# Nanobody substitutions against a Vibrio HD/PDEase domain-containing protein

The target was an HD/PDEase domain-containing protein from Vibrio.

Target sequence: MNNELEIKLESIAAQSMKKSDPSHDMMHVNRVVKNCKYLSRFYQNVDMDVLITAAYLHDVISYPKNSDENKDASRHAAEYASQLIREIPDFQEEKVNQLKHVIQAHSYSSQIEAMSIEAQILQDADRLDALGAIGIARCFIVGGKFASSISHPSEPNPTVHQRPLDDKNYIVDHFYKKLLKLEQKLNTEAAKEIARARVLFMQDFLTHLYEEMAI

Starting nanobody, numbered sequentially rather than by an antibody scheme: QVQLQESGGGLVQAGSSLRLACAATGSTFSRYIMGWYRQAPGKQRGMVAIISEYGMTNYADSVKGRFTISRDNAKNTVYLQMNSLKPEDTATYYCHADRDGYGSGGAGFEDYWGQGTQVTVSS

In silico complex, binder last:
Amino acid sequence: MNNELEIKLESIAAQSMKKSDPSHDMMHVNRVVKNCKYLSRFYQNVDMDVLITAAYLHDVISYPKNSDENKDASRHAAEYASQLIREIPDFQEEKVNQLKHVIQAHSYSSQIEAMSIEAQILQDADRLDALGAIGIARCFIVGGKFASSISHPSEPNPTVHQRPLDDKNYIVDHFYKKLLKLEQKLNTEAAKEIARARVLFMQDFLTHLYEEMAI
Amino acid sequence: QVQLQESGGGLVQAGSSLRLACAATGSTFSRYIMGWYRQAPGKQRGMVAIISEYGMTNYADSVKGRFTISRDNAKNTVYLQMNSLKPEDTATYYCHADRDGYGSGGAGFEDYWGQGTQVTVSS
Repeated sequence: MNNELEIKLESIAAQSMKKSDPSHDMMHVNRVVKNCKYLSRFYQNVDMDVLITAAYLHDVISYPKNSDENKDASRHAAEYASQLIREIPDFQEEKVNQLKHVIQAHSYSSQIEAMSIEAQILQDADRLDALGAIGIARCFIVGGKFASSISHPSEPNPTVHQRPLDDKNYIVDHFYKKLLKLEQKLNTEAAKEIARARVLFMQDFLTHLYEEMAI
Repeated sequence: QVQLQESGGGLVQAGSSLRLACAATGSTFSRYIMGWYRQAPGKQRGMVAIISEYGMTNYADSVKGRFTISRDNAKNTVYLQMNSLKPEDTATYYCHADRDGYGSGGAGFEDYWGQGTQVTVSS
């Protein structure tokens, strides 16, 4: 990946991003690109042009978390990215279908199996941004936008009596419904090692949170 | 800032073993990807082995199964155990530290290199 291509991709992504979704900004995109670069070092024959292009363009189409269109976001992002990349003569036409697959498969909700190492790395890189300290921060930002409460009022820890999870109303419940399960769904061992450390931090955060709630 | 010091190089016969060590001083060793690179005369410096802060490893194909990288974060040291040495392993071996993929607080976030240690394998 040459620096001129990367600068252009960053600029295209920044111009294309919706600004109304605080969980999907250029800071997120840049963290995902860094994760992709990190993970790629531990695997052979990674096509860095495909991987890093997909990483910059994976969120060019995004919808609010509670919208009906959100389940189609990754497919629409892949189609739009293929249009944007046509204006970059340095990107090889034969790689466009691979690029589209990588972008389509990246999202947890897409239900598309990651068929290439690039798709596996991007999917892992994106999921890692939902974990650790940054994952906690992003989770509460989104919860605040939807007026969710920090936790259930009388049973903050949902695991004590195995109450049903409600992550629309209780931000803590989202940890148990989705975030703490992401480690098990990662593709690459390099990502699983990072995720284990990040999940341990999140569990420690929850322990301190419960102590401060006097439960 | 990190300073790296290699040791353990020397002249050995083919089939022998050597263990290289790289001692790091300075800031948080445990947050770096550590690695060994080598450069033979007339060739470009190439990756031999890397180890992440979490213990994930990658090796050059030419050394897989013969070389093992390890790290001891308590001693701020990275090791390269080199077994079944061949004449083509002859090179200057360099220790390397970097934080690729991690955010830095400034534009001057740099990777760090040791001075190198010579390994010579005679037939």

All structures and binding outcomes here were predicted from modelled interfaces, not measured.

## N58T

With N58T in CDR2, predicted affinity fell, and the starting design remained the incumbent. Asn58 had hydrogen-bonded to the target's Gln44 and Arg41 backbone while resting against Phe42. Threonine kept only the Phe42 contact, probably because its shorter, branched side chain could not reach the same polar partners. A new contact between the binder's Tyr102 and the target's Lys37 did not make up the difference.

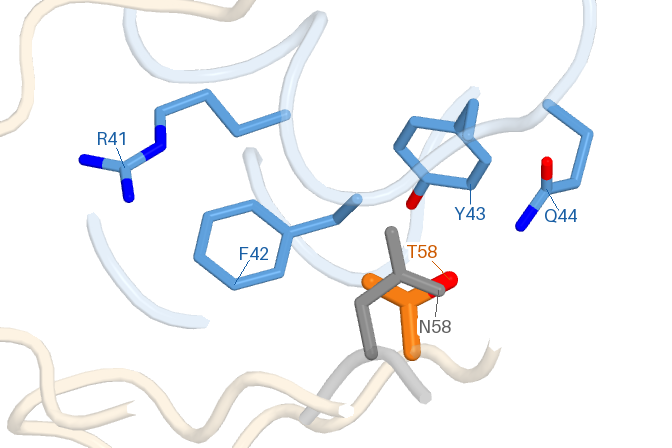
N58T, with the old side chain in gray, the new one in orange, and target residues Arg41, Phe42, Tyr43 and Gln44 in blue. Throughout, dashed lines are the polar contacts of just the one model drawn; the description keeps to bonds found in a majority of the models.

## D100Y

The CDR3 substitution D100Y was predicted to boost binding, and this design became the incumbent. Asp100 had only grazed the target's Tyr38 and Arg41, and tyrosine lay just as lightly against Lys34 and Tyr38. An aromatic ring may suit the neighbourhood of Tyr38 better than a carboxylate, which is costly to shield from water, but these faint contacts did not explain the gain.

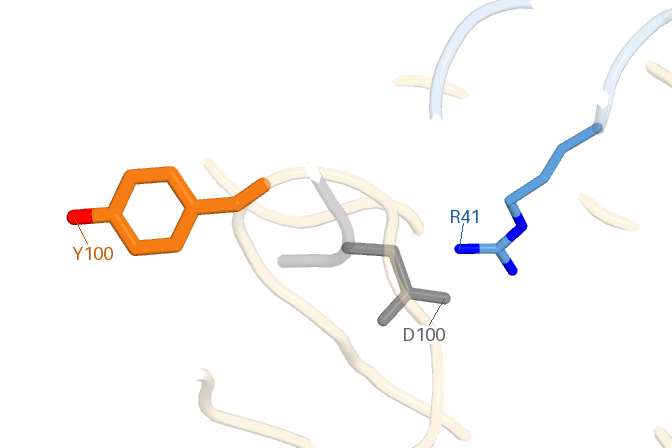
D100Y beside the target's Arg41.

## Y54G and F109Y

Pairing Y54G in CDR2 with F109Y in CDR3 left predicted affinity about the same, and neither was kept. Tyr54 had leaned on the target's Glu193 and Ile194, whereas glycine offered Glu193 a backbone hydrogen bond. The binder's Ser52 also gained a bond to Glu193, while its Glu53 lost one to the target's Tyr38. These gains and losses may have cancelled out. Position 109 had no lasting contact with the target in either form.

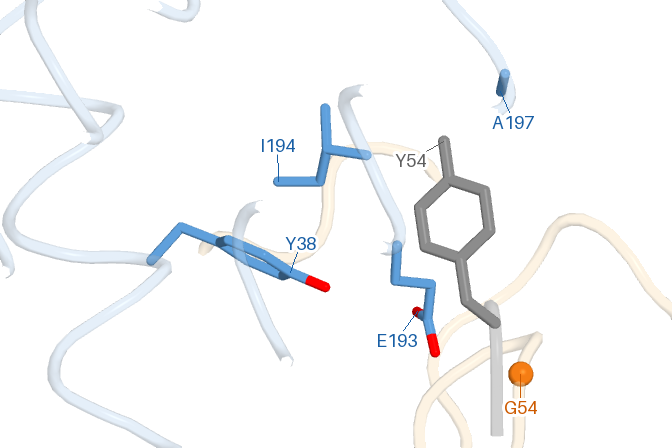
Y54G with target residues Tyr38, Glu193, Ile194 and Ala197.

## I33E and E53D

The design carrying I33E in CDR1 and E53D in CDR2 ranked far lower than the incumbent. Ile33 had packed against the target's Tyr38 and Arg41, and Glu53 had both touched and hydrogen-bonded to Tyr38. The variant could not be placed reliably on the target, so its contacts were unknown. Burying a charge in place of isoleucine could be costly, as could shortening the acid at 53, but the effects were not separated.

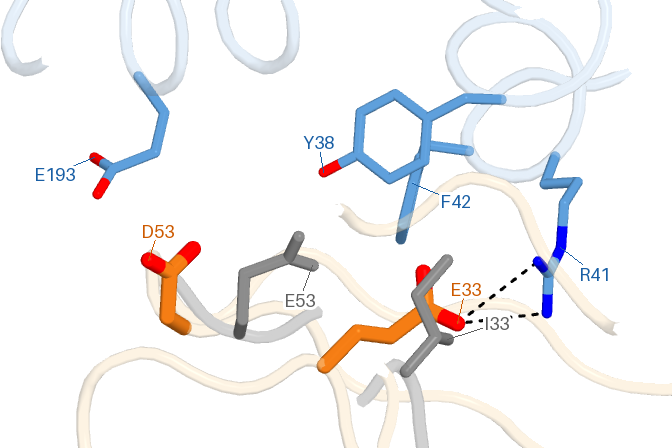
I33E and E53D near target residues Tyr38, Arg41, Phe42 and Glu193.

## T28I

T28I made no appreciable difference to predicted binding, and the incumbent stayed. Neither threonine nor isoleucine at this CDR1 position engaged the target consistently, so the added hydrophobic surface presumably had nothing to settle against.

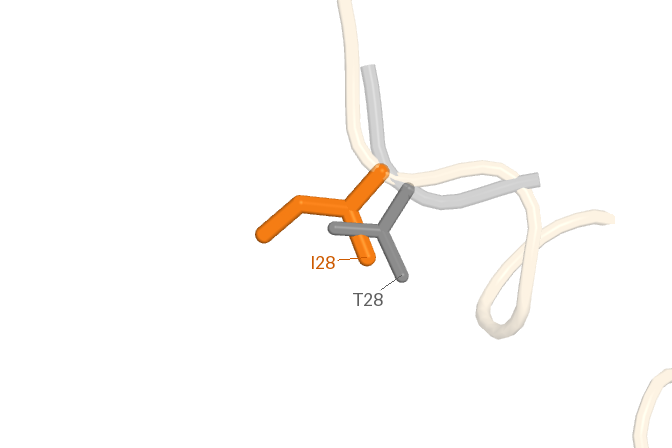
T28I, with no target residue near enough to be drawn.

## I33L, N58D and D98E

Together, I33L, N58D and D98E produced a far poorer predicted binder. All three altered residues that had held the target: Ile33 against Tyr38 and Arg41, Asn58 through hydrogen bonds to Gln44 and the Arg41 backbone, and Asp98 in CDR3 through a salt bridge with Arg41. No dependable binding arrangement emerged. Although each substitution looks conservative, leucine branches differently, aspartate lacks asparagine's hydrogen-bond donor, and glutamate carries its charge farther out. Any of these could have contributed.

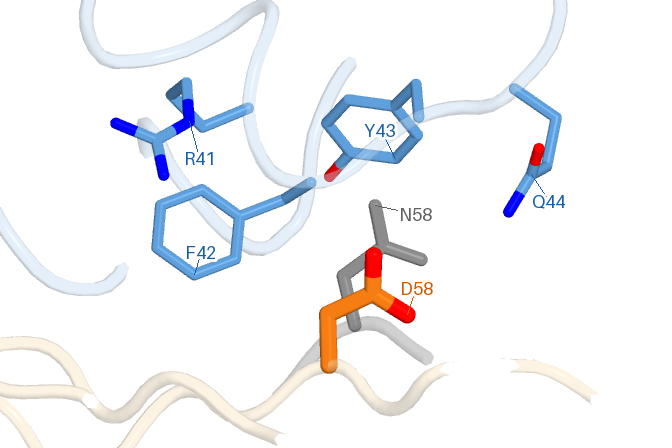
N58D alongside target residues Arg41, Phe42, Tyr43 and Gln44.

## E53L, N58Q and Y59S

The modelled interface deteriorated when CDR2 received E53L, N58Q and Y59S. Leu53 merely brushed the target's Tyr38, to which glutamate had hydrogen-bonded. Gln58 stayed against the target's Phe42 but bonded to that residue's backbone instead of to Arg41 and Gln44. Ser59 lost the backbone hydrogen bond that Tyr59 had made to Gln44.

Elsewhere, the binder's Ile33 came away from the target's Arg41, and its Tyr54 from Ile194. New hydrogen bonds from the binder's Ser52 to Glu193 and Asp61 to Gln44 apparently did not compensate.

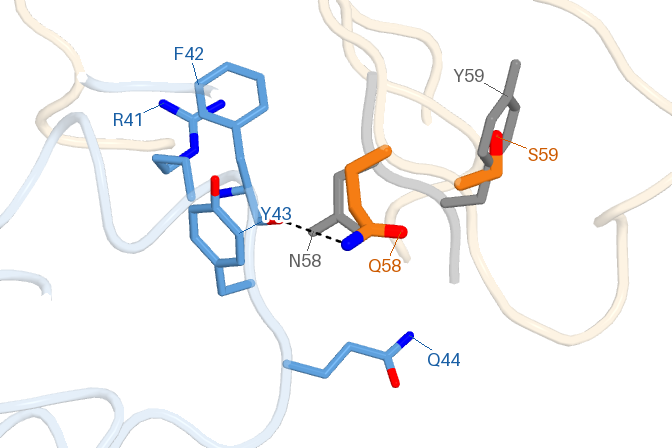
N58Q and Y59S with the target segment from Arg41 to Gln44.

## S52M

Predicted affinity fell sharply with S52M alone. Ser52, in CDR2, had sat against the target's Phe42, and methionine reached Ala190, Glu193 and Ile194 as well, but the nanobody shifted on the target. Its Glu53 lost the hydrogen bond to Tyr38, its Tyr54 traded contact with Ile194 for a backbone bond to Glu193, and its Tyr100 met Ile194. The likely reading is that methionine needed more room than the site offered, so its extra contacts came at the expense of the overall fit.

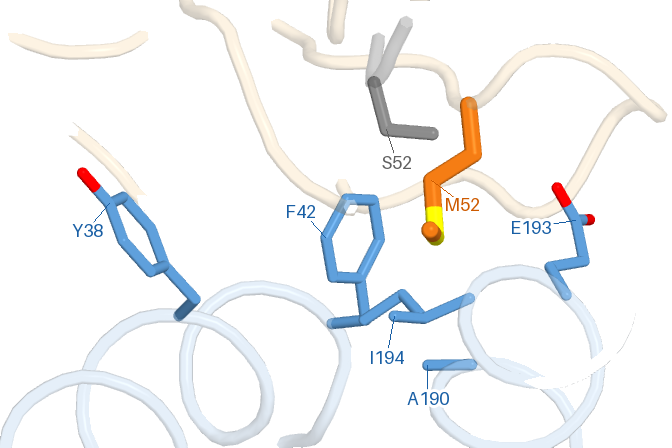
S52M among target residues Tyr38, Phe42, Ala190, Glu193 and Ile194.

## I33W, Y54K and T57L

The combination of I33W, Y54K and T57L was predicted to diminish binding greatly. In the incumbent, Ile33 lay against the target's Tyr38 and Arg41, Tyr54 lay against Glu193 and Ile194, and Thr57 in CDR2 just reached Phe42. The variant's position was too uncertain for new contacts to be read. Tryptophan may have crowded the space at 33, though the other substitutions could also have been responsible.

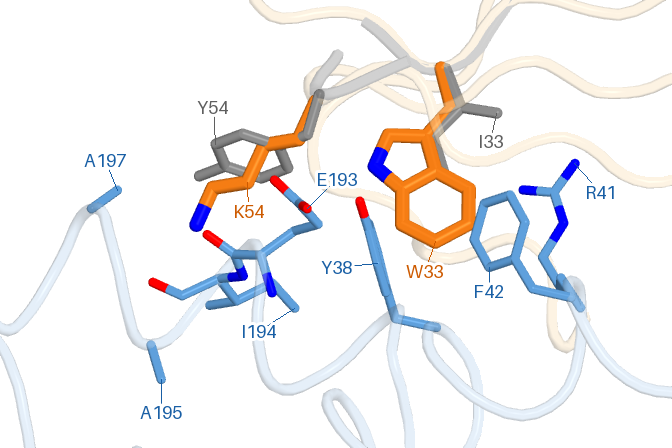
I33W and Y54K laid onto the earlier design's pose, with target residues including Tyr38, Arg41, Glu193 and Ile194.

## E53P and Y54G

With E53P and Y54G, the modelled interface improved, and both joined D100Y in the incumbent. Pro53 gave up glutamate's hydrogen bond to the target's Tyr38 and only skimmed Tyr38 and Glu193. Gly54 exchanged the tyrosine's packing for a backbone hydrogen bond to Glu193. The binder's Ser52 also bonded to Glu193, and its Tyr100 settled against the target's Ile194.

Y54G had brought the same Glu193 bonds without a gain when paired with F109Y, which suggests that proline mattered, alone or together with glycine. Proline restricts the backbone while glycine permits unusual turns, so the pair may have held CDR2 in a shape suited to Glu193.

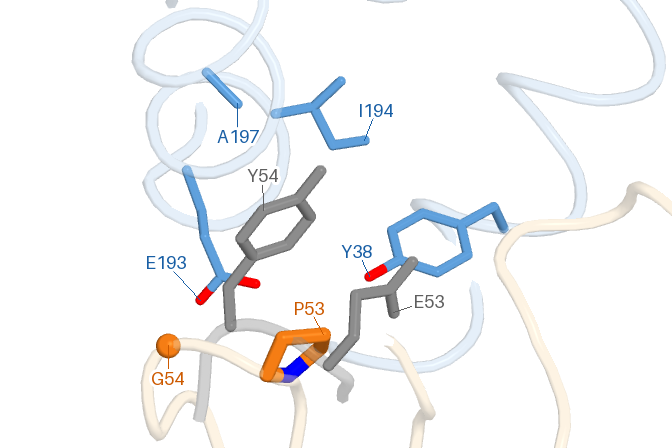
E53P and Y54G near target residues Tyr38, Glu193, Ile194 and Ala197.

## S52R, G54S and Y102D

A design with S52R, G54S and Y102D ranked far lower than the new incumbent. Ser52 and the Gly54 backbone had both hydrogen-bonded to the target's Glu193, with Ser52 also against Phe42, while Tyr102 in CDR3 had made only glancing contact with the target's Arg198. Arginine near Glu193 and aspartate near Arg198 might look like complementary charges, yet the modelling gave no trustworthy complex, and the loss could not be assigned to one substitution.

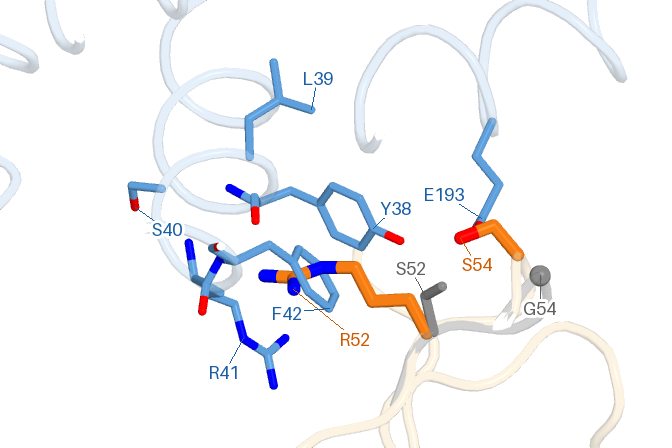
S52R and G54S superimposed on the earlier design's pose, with target residues including Tyr38, Arg41, Phe42 and Glu193.

## S52R

On its own, S52R also made a far poorer predicted binder. Again the nanobody had no reliable placement, so this substitution was sufficient for a large loss. Serine had fitted against the target's Phe42 while bonding to Glu193. Arginine, like methionine, was probably too large for that space, whatever its attraction to the acid.

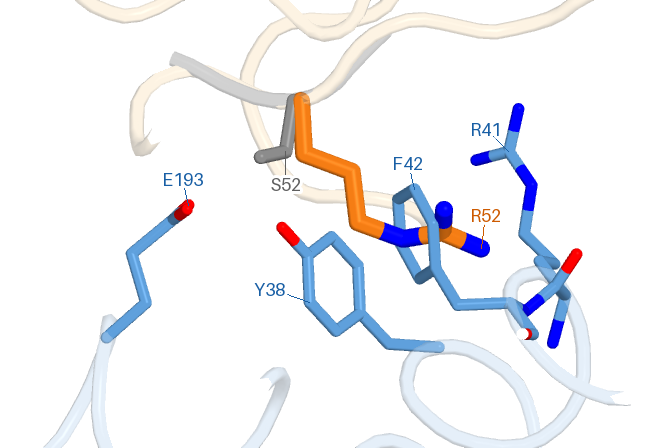
S52R laid onto the earlier design's pose beside target residues Tyr38, Arg41, Phe42 and Glu193.

## G54A, Y59S and Y100M

G54A, Y59S and Y100M were together predicted to diminish binding. Ala54 preserved the backbone hydrogen bond to the target's Glu193 and added some packing there, and Ser59 preserved the backbone bond to Gln44. The clearest change was at 100. In the incumbent, Tyr100 hydrogen-bonded to the target's Asn35 and lay against Tyr38 and Ile194, whereas methionine scarcely reached Tyr38 and Arg41. Losing the ring and its hydroxyl is a plausible cause, although Y100M was not tried alone.

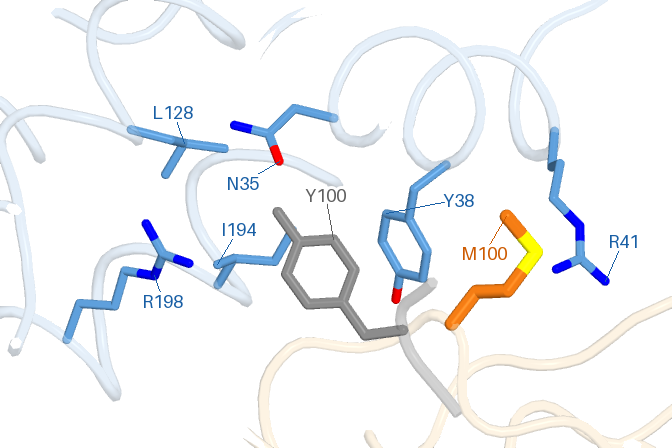
Y100M with target residues including Asn35, Tyr38, Arg41 and Ile194.

## S52V

Predicted affinity fell steeply with S52V. No convincing bound arrangement was found to compare with serine's contacts at the target's Phe42 and Glu193. Valine is only modestly larger, but it is branched and has no hydroxyl. Taken with methionine and arginine, it pointed to a tight site that favored a small polar residue.

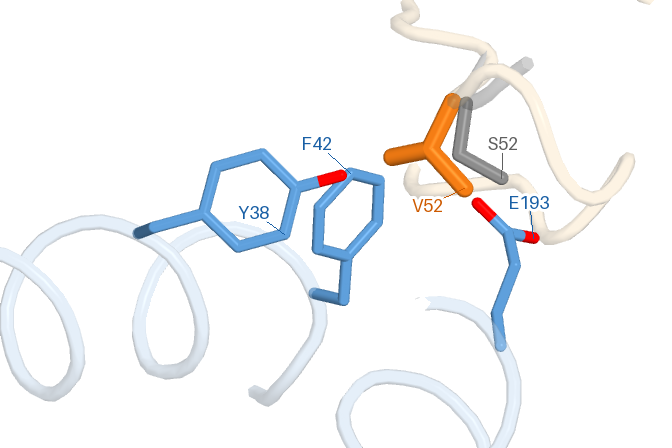
S52V overlaid on the earlier design's pose, with target residues Tyr38, Phe42 and Glu193.

## G54K

The modelled interface deteriorated markedly with G54K. Lysine retained glycine's backbone hydrogen bond to the target's Glu193 and also rested against that residue, so the contacts did not account for the loss. Size alone seemed an incomplete answer, since tyrosine had done about as well as glycine when the binder had Glu53. Next to Pro53, the loop may have depended on glycine's backbone freedom.

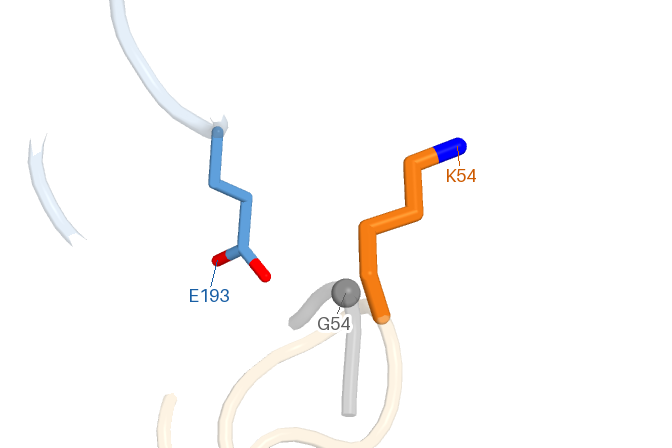
G54K next to the target's Glu193.

## I33V, M56L and G105Q

The design combining I33V, M56L and G105Q ranked higher and became the incumbent. Val33 stayed against the target's Tyr38 and Phe42 but lacked isoleucine's contact with Arg41. Leu56 in CDR2 covered the same target patch as methionine, made up of Phe42, Glu189 and Ala190. Position 105 in CDR3 formed no persistent contact before or after. Valine and leucine may have fitted with less strain or less loss of flexibility, but no new contact explained the gain, and no single substitution could be credited.

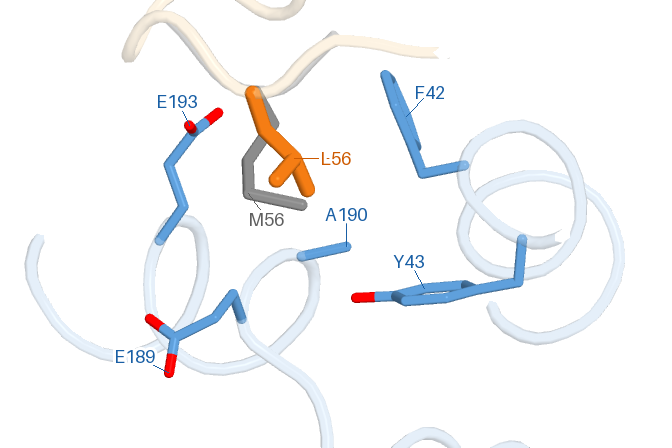
M56L with target residues Phe42, Tyr43, Glu189, Ala190 and Glu193.

## P53Y, N58K and Y100L

Introducing P53Y, N58K and Y100L gave a much poorer predicted binder, and the incumbent was retained. Pro53 had lightly touched the target's Tyr38 and Glu193, and tyrosine, for all its size, only grazed Glu193. Lys58 remained against the target's Phe42 and bonded to the backbones of Arg41 and Tyr43, but Gln44 lost its hydrogen bonds to binder positions 58 and 59. Leu100 kept just a faint contact with the target's Tyr38, giving up Asn35 and Ile194. Weakening in both CDR2 and CDR3 may have added up to the large drop.

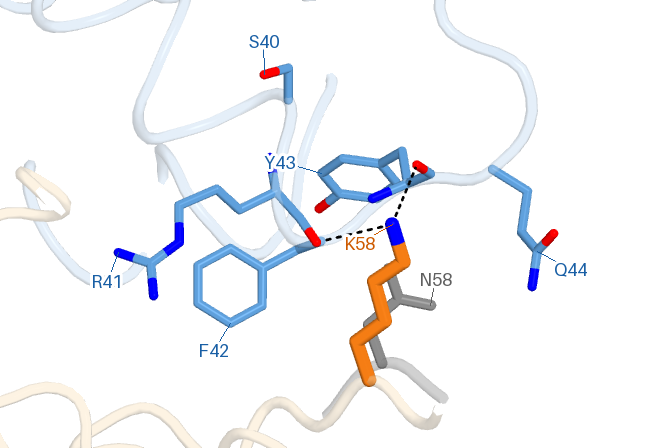
N58K beside the target segment from Ser40 to Gln44.

## The resulting design and what the target favored

The best design overall carried I33V, E53P, Y54G, M56L, D100Y and G105Q. It ranked far higher than the starting nanobody, and its interface was predicted with confidence.

Final sequence: QVQLQESGGGLVQAGSSLRLACAATGSTFSRYVMGWYRQAPGKQRGMVAIISPGGLTNYADSVKGRFTISRDNAKNTVYLQMNSLKPEDTATYYCHADRYGYGSQGAGFEDYWGQGTQVTVSS

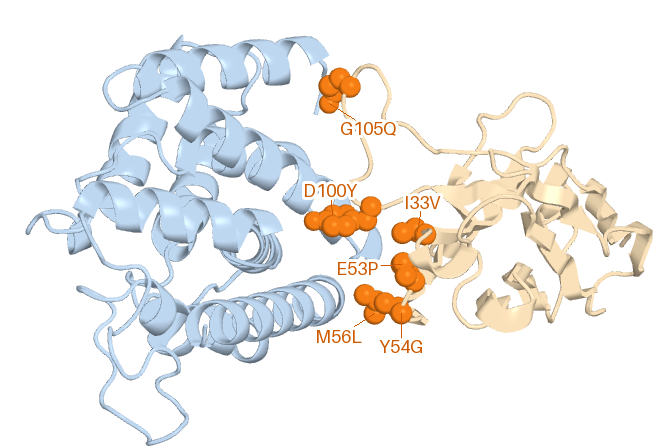
The whole final complex, with the target in pale blue, the binder in pale orange and side chains that differ from the start as orange spheres.

The predictions favored a binder that covered the target's helical residues Tyr38 and Phe42 with moderately sized aliphatic side chains. Val33 met both rings, Ile50 lay against Arg41 and Phe42, and Leu56 spanned Phe42, Glu189 and Ala190. Polar contacts completed this patch: the amide of Asn58 bonded to the target's Gln44 and Arg41 backbone, the Tyr59 backbone bonded to Gln44, and Asp98 formed a salt bridge with Arg41. At binder position 100, tyrosine was preferred, combining a hydrogen bond to Asn35 with packing against Tyr38 and Ile194.

Facing the target's Glu193, the predictions favored a compact turn of Ser52, Pro53 and Gly54, which bonded through the serine and the glycine backbone. They argued most directly against enlarging Ser52, putting lysine at 54 in that turn, or replacing Asn58 with threonine. Charged or bulky residues at 33 and nonaromatic replacements for Tyr100 also appeared in poorer predicted binders, though only alongside other substitutions. Near Glu193, added contacts or an opposite charge were no substitute for a loop that fitted.